# Binding the acidic face of a DUF1540 domain

This page follows an antibody Fv as it is altered against a DUF1540 domain-containing protein from bacteria. The site poses a mixed chemical problem. Several acidic side chains crowd one side and call for positive charge, yet a lysine sits nearby and wants the opposite. Between them lie aromatic and greasy residues that reward close packing. Structures and binding effects alike are computed estimates here, and only experiments could confirm them.

Target sequence: MIKTVIEMPRVSQCEMVGCVYNSKKRCHAKAITVGDFLSPECDTYLPGSAHVTQVKTDAGVGACKVIGCEFNTDYECSPDEVQLGHQDGMVRCLSYQER

Starting binder, heavy and light chains: VH: EVQLVQSGAEVKKPGASVKVSCKASGYIFTHGSMYWVRQAPGQGLEWIGEIKVGYLITNFNEKFKSRATLTVDTSTSTAYLELSSLRSEDTAVYYCARVDILFYWGQGTLVTVSS VL: DIQMTQSPSSLSASVGDRVTITCKASQNIKNYVAWFQQKPGKAPKGLIYSASNLQSGVPSRFSGSGSGTDFTLTISSLQPEDFATYYCQQFRSYPLTFGQGTKVEIK

The predicted pose of the binder on its target:
Amino acid sequence: MIKTVIEMPRVSQCEMVGCVYNSKKRCHAKAITVGDFLSPECDTYLPGSAHVTQVKTDAGVGACKVIGCEFNTDYECSPDEVQLGHQDGMVRCLSYQER
Amino acid sequence: EVQLVQSGAEVKKPGASVKVSCKASGYIFTHGSMYWVRQAPGQGLEWIGEIKVGYLITNFNEKFKSRATLTVDTSTSTAYLELSSLRSEDTAVYYCARVDILFYWGQGTLVTVSS
Amino acid sequence: DIQMTQSPSSLSASVGDRVTITCKASQNIKNYVAWFQQKPGKAPKGLIYSASNLQSGVPSRFSGSGSGTDFTLTISSLQPEDFATYYCQQFRSYPLTFGQGTKVEIK
Repeated sequence: MIKTVIEMPRVSQCEMVGCVYNSKKRCHAKAITVGDFLSPECDTYLPGSAHVTQVKTDAGVGACKVIGCEFNTDYECSPDEVQLGHQDGMVRCLSYQER
Repeated sequence: EVQLVQSGAEVKKPGASVKVSCKASGYIFTHGSMYWVRQAPGQGLEWIGEIKVGYLITNFNEKFKSRATLTVDTSTSTAYLELSSLRSEDTAVYYCARVDILFYWGQGTLVTVSS
Repeated sequence: DIQMTQSPSSLSASVGDRVTITCKASQNIKNYVAWFQQKPGKAPKGLIYSASNLQSGVPSRFSGSGSGTDFTLTISSLQPEDFATYYCQQFRSYPLTFGQGTKVEIK
């Protein structure tokens, strides 16, 4: 069976160290989804004191629901990488730019 | 596929509280927001507020902020609206709605406030 | 708060008619508008999101257009099941607000 390769923007940093997927400010989920409709928060955030142990690869951005972002084309994020940060109690895409 | 099933109709007296439930299925409950909307008899739709389920962060229409509480139970995939200090003008059908890219609505819960 | 003003408030139409409903926002909301259909005694049903995108399972006779402050919902050939009340909603900023509704009745 041929393995499909899907190119996604890399999550290069995430400031929310309280997330299960976070290790040393890196996200180790396979992919994240960004946003609800109105704002660019990380939809994959999972709070917890135990963290994942498989830390070989950084997460990709699997989809972006923030249609007002300049970098959103057809629900996909266009940059090579994004950064996530802690804002107002949420994990938010800091690369977000309003159209 | 996505389903939102709400609790049954309620009859309340002025000054009481009501708690409406909304059980979700067919999606990852902690992804995105749950809206609450109401509709008084013969009237239009009025947004009460939302809860961002994964973060437990709420945003309210200021009209309801002092009386409304939005909570979730992730173990049962259920969202709750509690509205206190009920008045007769709170008589309405209360809807939950999942907000993602697509909009899915519960069937509604009639709350009647009368003495 | 952003006010959404629909027109007309009601209309009468025959099956097969082209129906146009407009919604005006009190300030620029870009394309952050959705349209809903509500039949008597039923919950609202999503039709259009982001001004012009048809929600899955919605017949192609429904279409949306507009940006900024002026938005339009069009039903190209009205069907018996389309007699309902239609609402627009802005989702540009809190609090989220609805238009007052447009009732479409059979002539």

Residues are numbered sequentially along each chain. On the target, D36, E41, D43 and E98 supply the negative charge, K65 the positive, and F37, L38, Y45, Y75 and M90 much of the packing surface. Each design below changes the incumbent, the best design so far.

## The light-chain rim and heavy-chain Y55

The first design pairs light-chain K30R with light-chain F91V. Tagged with both, the binder is predicted to bind the target less readily, so the start remains the incumbent. K30 forms a salt bridge with target E98 and hydrogen-bonds to the backbone of R99, while F91 packs on F37 and L38. The model gives no reliable placement for either new residue. Valine is smaller than phenylalanine and lacks its ring, which may cost packing, but the pair cannot be separated.

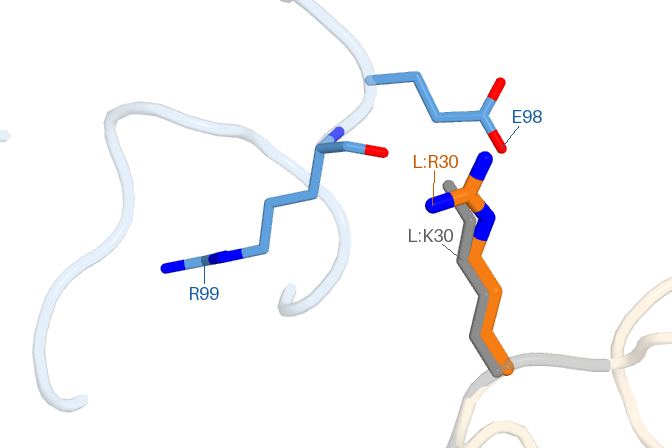
Light-chain K30R beside target E98 and R99, with the old side chain gray, the new one orange and the target blue, laid onto the earlier design's pose. Only one of the repeated predictions is pictured each time, with dashes for its possible hydrogen bonds; the text goes by what most predictions agree on, which may be fewer bonds.

Next come heavy-chain Y55F and D100N. With these, the binder may well bind less avidly, by prediction, and the incumbent stays. Y55 packs on target E41, Y45 and M90 and hydrogen-bonds to the backbone of C42 and V91; D100 forms a salt bridge with K65. Phenylalanine keeps the ring but loses the hydroxyl, and asparagine loses the charge. Either loss could matter, though the new contacts are not resolved.

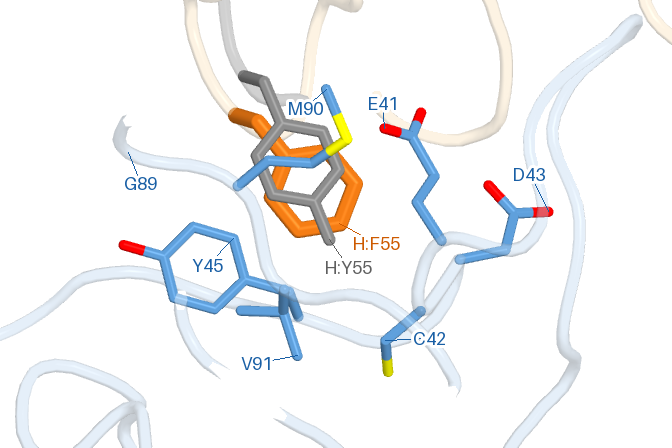
Heavy-chain Y55F near target E41, C42, D43, Y45, G89, M90 and V91.

The same two positions change again, to heavy-chain Y55L plus D100G. Status: predicted affinity diminished versus the incumbent, which is kept. Leucine offers grease without a ring or hydroxyl, and glycine has no side chain to meet K65. Both are plausible costs, but again they arrive together and the variant's pose is uncertain.

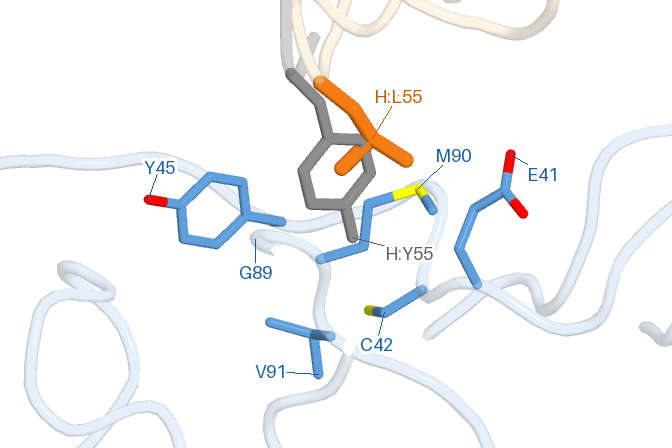
Heavy-chain Y55L laid onto the earlier design's pose, near target E41, C42, Y45, G89, M90 and V91.

## Heavy-chain CDR-H1 and CDR-H2 over the acids

Heavy-chain K52R is tried alone. Adding it should make binding weaker, according to the prediction, and the incumbent stands. K52 already has salt bridges with target D36 and E41, a hydrogen bond to S39 and packing on M90. Arginine keeps the positive charge, so charge alone does not explain the loss, and the model gives no dependable contacts for it.

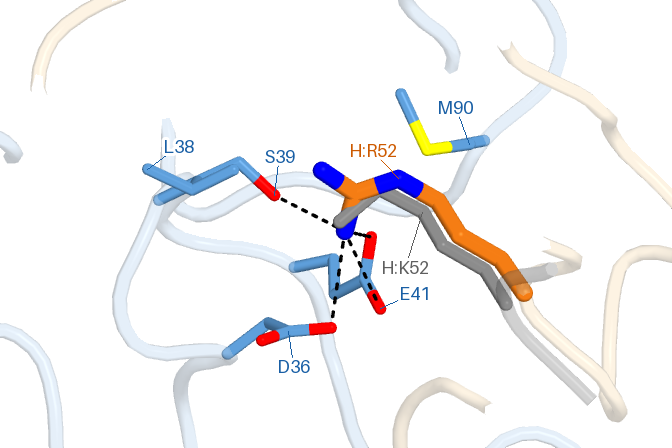
Heavy-chain K52R near target D36, L38, S39, E41 and M90.

Heavy-chain S33R and I57K follow together. Predicted binding is up versus the incumbent, and this design replaces it. S33 sits near D36 with almost no contact; R33 forms a salt bridge with D36 and packs on L38. At 57, isoleucine's packing on G89 and M90 shrinks to lysine's packing on M90 alone. The new charge pairing at 33 is the likelier source of the gain, an inference the paired edit cannot prove.

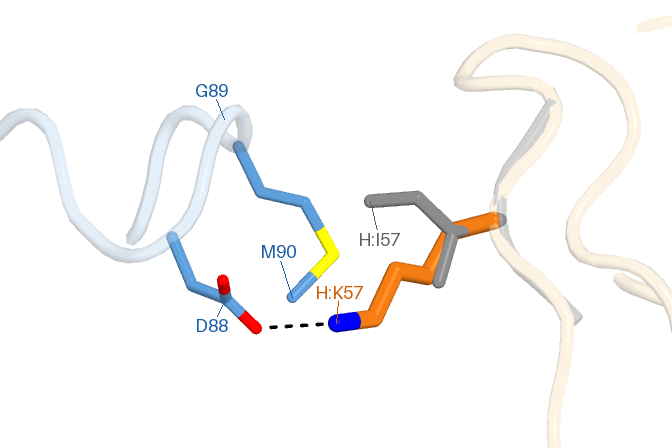
Heavy-chain I57K near target D88, G89 and M90.

Heavy-chain K57R now swaps one positive side chain for another. The modelled complex suggests that it greatly loosens binding versus the incumbent, and K57 is retained. K57 packs on target M90, whereas the arginine has no trustworthy placement. Since the charge is unchanged, the contacts leave the size of this drop unexplained.

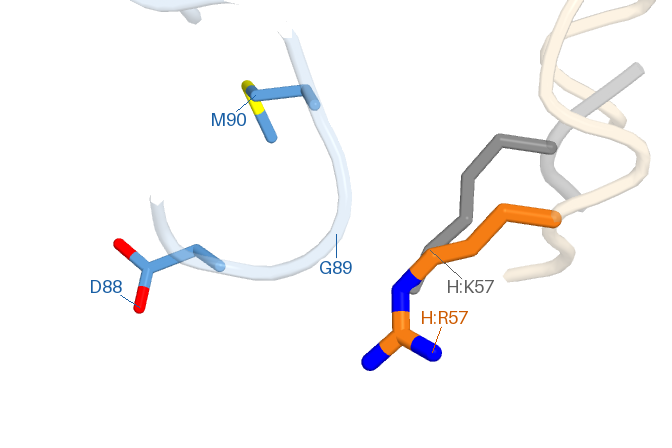
Heavy-chain K57R near target D88, G89 and M90.

Heavy-chain G54L puts a greasy side chain where there was none. Tagged with it, the binder is predicted to bind the target far more readily, and it becomes the incumbent. G54 makes only marginal contact with target Y45; L54 packs on D43. Heavy-chain H31 loses its hydrogen bond to the backbone of D43 in exchange. The added bulk probably covers surface that glycine left open, although one new contact is thin evidence for so large a gain.

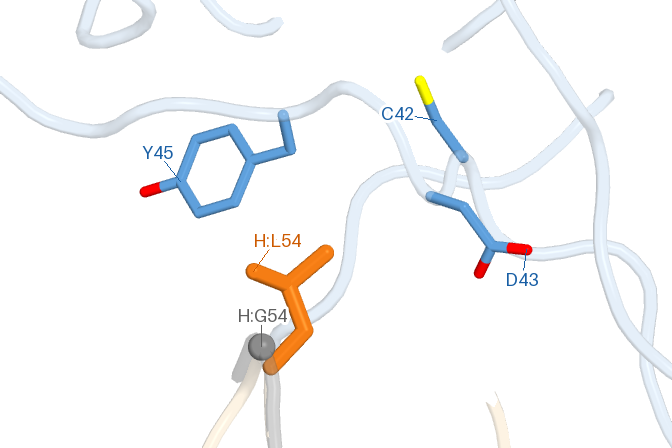
Heavy-chain G54L near target C42, D43 and Y45.

## The F37, K65 and Y75 side

Light-chain Y49N replaces a framework aromatic with a small polar residue. With it, the binder may well bind just as before, by prediction, and the incumbent is unchanged. Y49 hydrogen-bonds to target Y75; N49 packs on F37 instead. Elsewhere, heavy-chain I101 loses its packing on F37, while heavy-chain R98 no longer sits close to the like-charged K65. These small trades may roughly cancel.

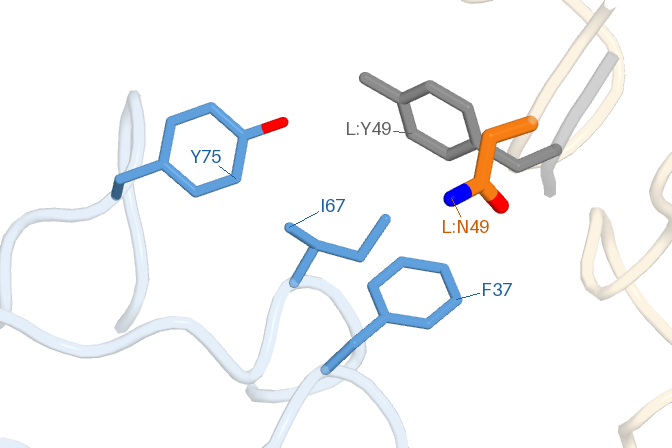
Light-chain Y49N near target F37, I67 and Y75.

Heavy-chain I101F is combined with light-chain K30R. Status: predicted affinity diminished versus the incumbent, which stays. I101 packs on target F37, K65 and Y75, and F101 keeps only F37 and Y75. R30 holds the salt bridge with E98 but loses the hydrogen bond to the backbone of R99. Either lost contact could contribute, and the pair does not say which.

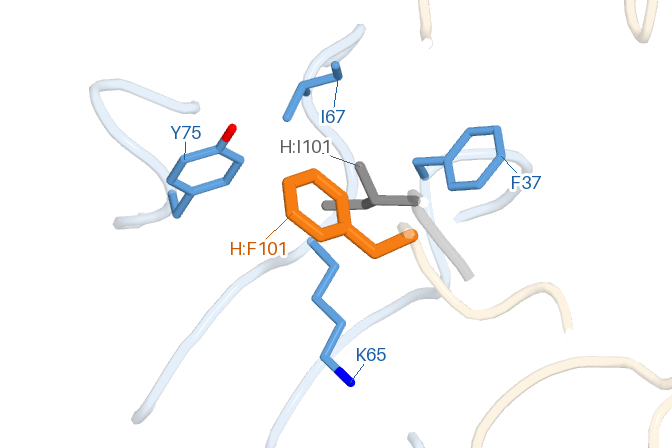
Heavy-chain I101F near target F37, K65, I67 and Y75.

## CDR-H2 and the light-chain framework together

Heavy-chain K52R returns, now joined by light-chain Y49N. Adding both should make binding tighter, the model predicts, and this design is carried forward. K52 has salt bridges with target D36, E41 and D43; R52 keeps those with E41 and D43 and adds a hydrogen bond to the backbone of G35. N49 again trades Y75 for F37. Because Y49N alone left the prediction flat in this same background, the arginine probably matters here, unlike in its earlier setting without R33, K57 and L54. K52R has not been isolated in the newer one.

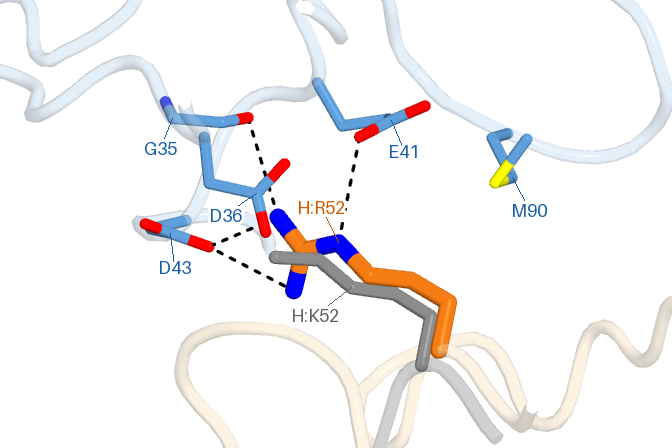
Heavy-chain K52R near target G35, D36, E41, D43 and M90.

## Heavy-chain Y55 and light-chain Y32

Heavy-chain Y55E is paired with light-chain Y32F. Predicted binding is far down versus the incumbent, which remains. Y55 now packs on target V91 as well as E41, Y45 and M90, and still hydrogen-bonds to the backbone of C42 and V91. Y32 packs on L38 and hydrogen-bonds to E98. Glutamate would remove the ring and set a negative charge near E41, a likely penalty, while phenylalanine removes the hydroxyl at 32. Their shares cannot be divided, and neither new residue is placed with confidence.

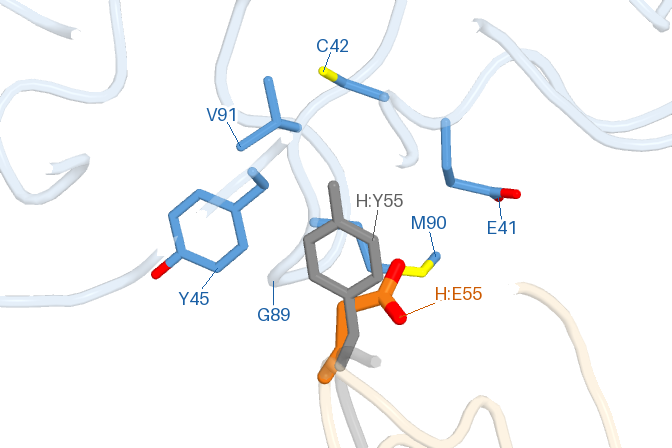
Heavy-chain Y55E laid onto the earlier design's pose, near target E41, C42, Y45, G89, M90 and V91.

## Around K65 and the light-chain edge

Heavy-chain G32E and I101V are made together. The modelled complex suggests that they loosen binding versus the incumbent, which is kept. G32 only grazes target D36 and D43; E32 forms a salt bridge with K65, but heavy-chain D100 loses its own. V101 keeps packing on Y75 and gives up K65. The new acid may therefore replace an existing charge pair rather than add one, though the smaller valine could also contribute.

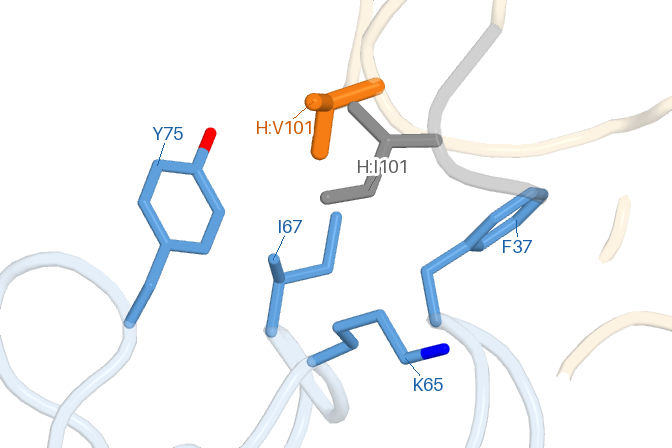
Heavy-chain I101V near target F37, K65, I67 and Y75.

Light-chain S50Y adds a large aromatic. Tagged with it, the binder is predicted to bind the target about as before, and the incumbent stays. S50 has only slight contact with target F37 and I67, whereas Y50 packs on both and on G68, and hydrogen-bonds to the backbone of F37. Light-chain Y32 loses its packing on L38, which may offset part of this; the contacts do not fully explain the flat result.

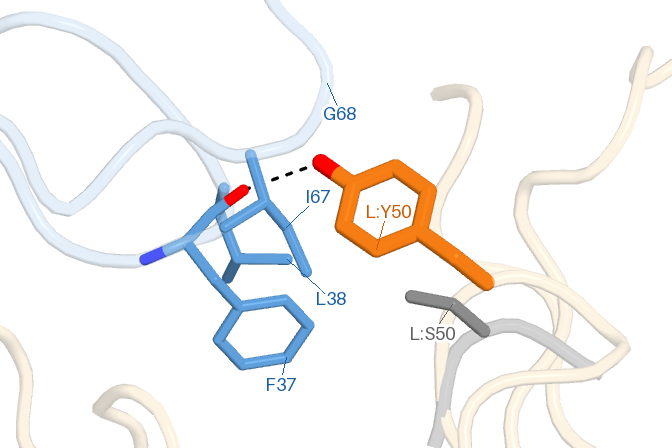
Light-chain S50Y near target F37, L38, I67 and G68.

Heavy-chain I101L is tested alone. With it, the binder may well bind much as before, by prediction, and I101 is retained. Isoleucine packs on target K65 and Y75; leucine packs on F37 and Y75. The two side chains are similar in size and greasiness, which fits an even exchange.

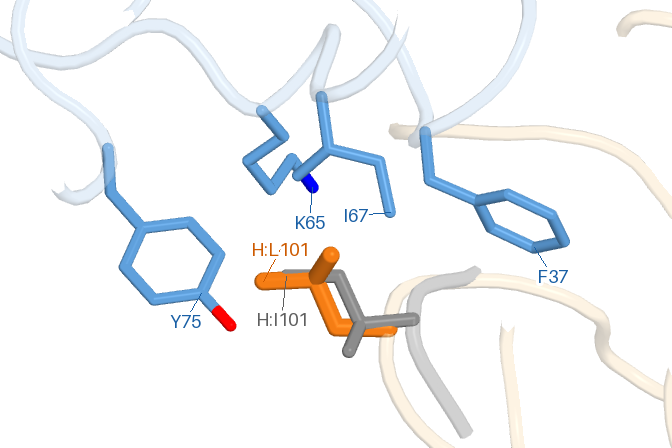
Heavy-chain I101L near target F37, K65, I67 and Y75.

## Heavy-chain positions 52 and 55

Heavy-chain R52N shortens the side chain and removes its charge. Status: predicted affinity greatly diminished versus the incumbent, which stays. R52's salt bridges with target E41 and D43 and its hydrogen bond to the backbone of G35 all vanish, leaving faint contact with E41 and M90. Heavy-chain K57 also loses a salt bridge with D88. Losing positive charge beside these acids is the probable reason.

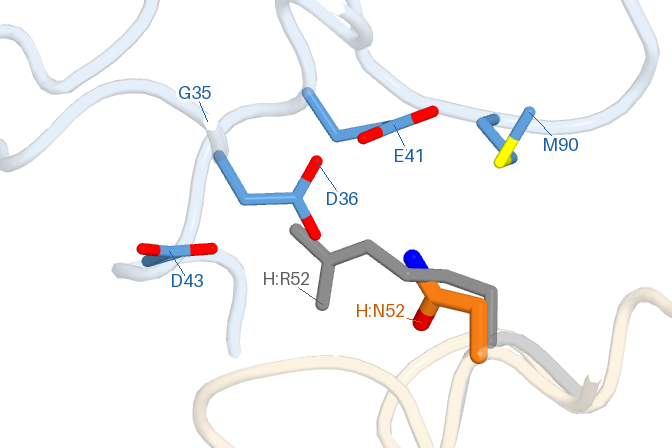
Heavy-chain R52N near target G35, D36, E41, D43 and M90.

Heavy-chain Y55V changes the tyrosine on its own. Adding it should make binding much weaker, by prediction, and Y55 is kept. Valine is smaller, with neither a ring to pack broadly on target E41, Y45, M90 and V91 nor a hydroxyl for hydrogen bonding. That likely accounts for the loss, although the variant's own contacts remain unclear.

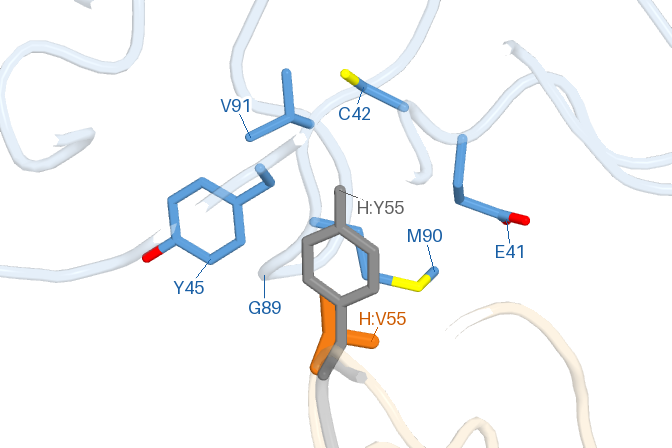
Heavy-chain Y55V laid onto the earlier design's pose, near target E41, C42, Y45, G89, M90 and V91.

## The resulting interface

The overall best design carries heavy-chain S33R + K52R + G54L + I57K and light-chain Y49N. It is predicted to bind far better than the start, with moderate confidence in its modelled interface.

Final binder, heavy and light chains: VH: EVQLVQSGAEVKKPGASVKVSCKASGYIFTHGRMYWVRQAPGQGLEWIGEIRVLYLKTNFNEKFKSRATLTVDTSTSTAYLELSSLRSEDTAVYYCARVDILFYWGQGTLVTVSS VL: DIQMTQSPSSLSASVGDRVTITCKASQNIKNYVAWFQQKPGKAPKGLINSASNLQSGVPSRFSGSGSGTDFTLTISSLQPEDFATYYCQQFRSYPLTFGQGTKVEIK

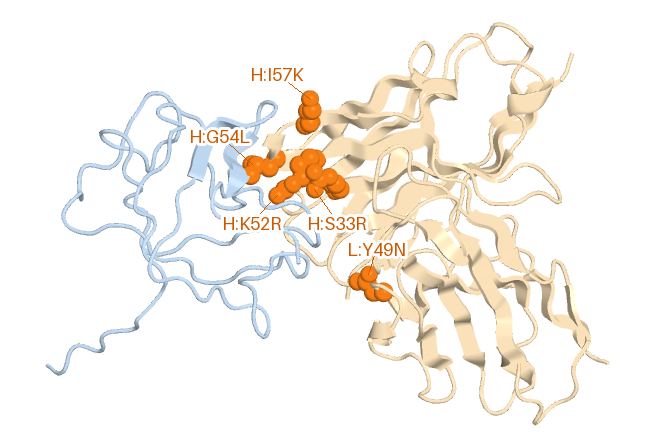
The whole final complex, with the target pale blue, the binder pale orange and the side chains that differ from the start shown as orange spheres.

## What this target wants from a binder

The predictions favor positive charge over the target's acids. In the final model, heavy-chain R33 meets D36 and E41, R52 meets E41 and D43, and K57 meets D88. Like charges are not interchangeable, however: arginine at 57 is predicted to be far worse, and arginine at 52 improves the prediction only in the later background, alongside Y49N.

Heavy-chain Y55 is best left alone. Phenylalanine, leucine, glutamate and valine all come out worse, and valine does so unaccompanied, which suggests that ring and hydroxyl are needed together. At 54, leucine is strongly favored over glycine; no other side chain is tested there.

Near K65, keeping heavy-chain D100 looks prudent, though its replacements were always paired with changes at Y55. Position 101 accepts isoleucine or leucine, while valine and phenylalanine appear only in weaker pairs. On the light chain, K30 and F91 are sensible to keep, with the same doubt about paired edits. Positions 49 and 50 look tolerant, so extra contacts there need not improve predicted binding. Above all, avoid removing positive charge at 52 or trimming the tyrosine at 55.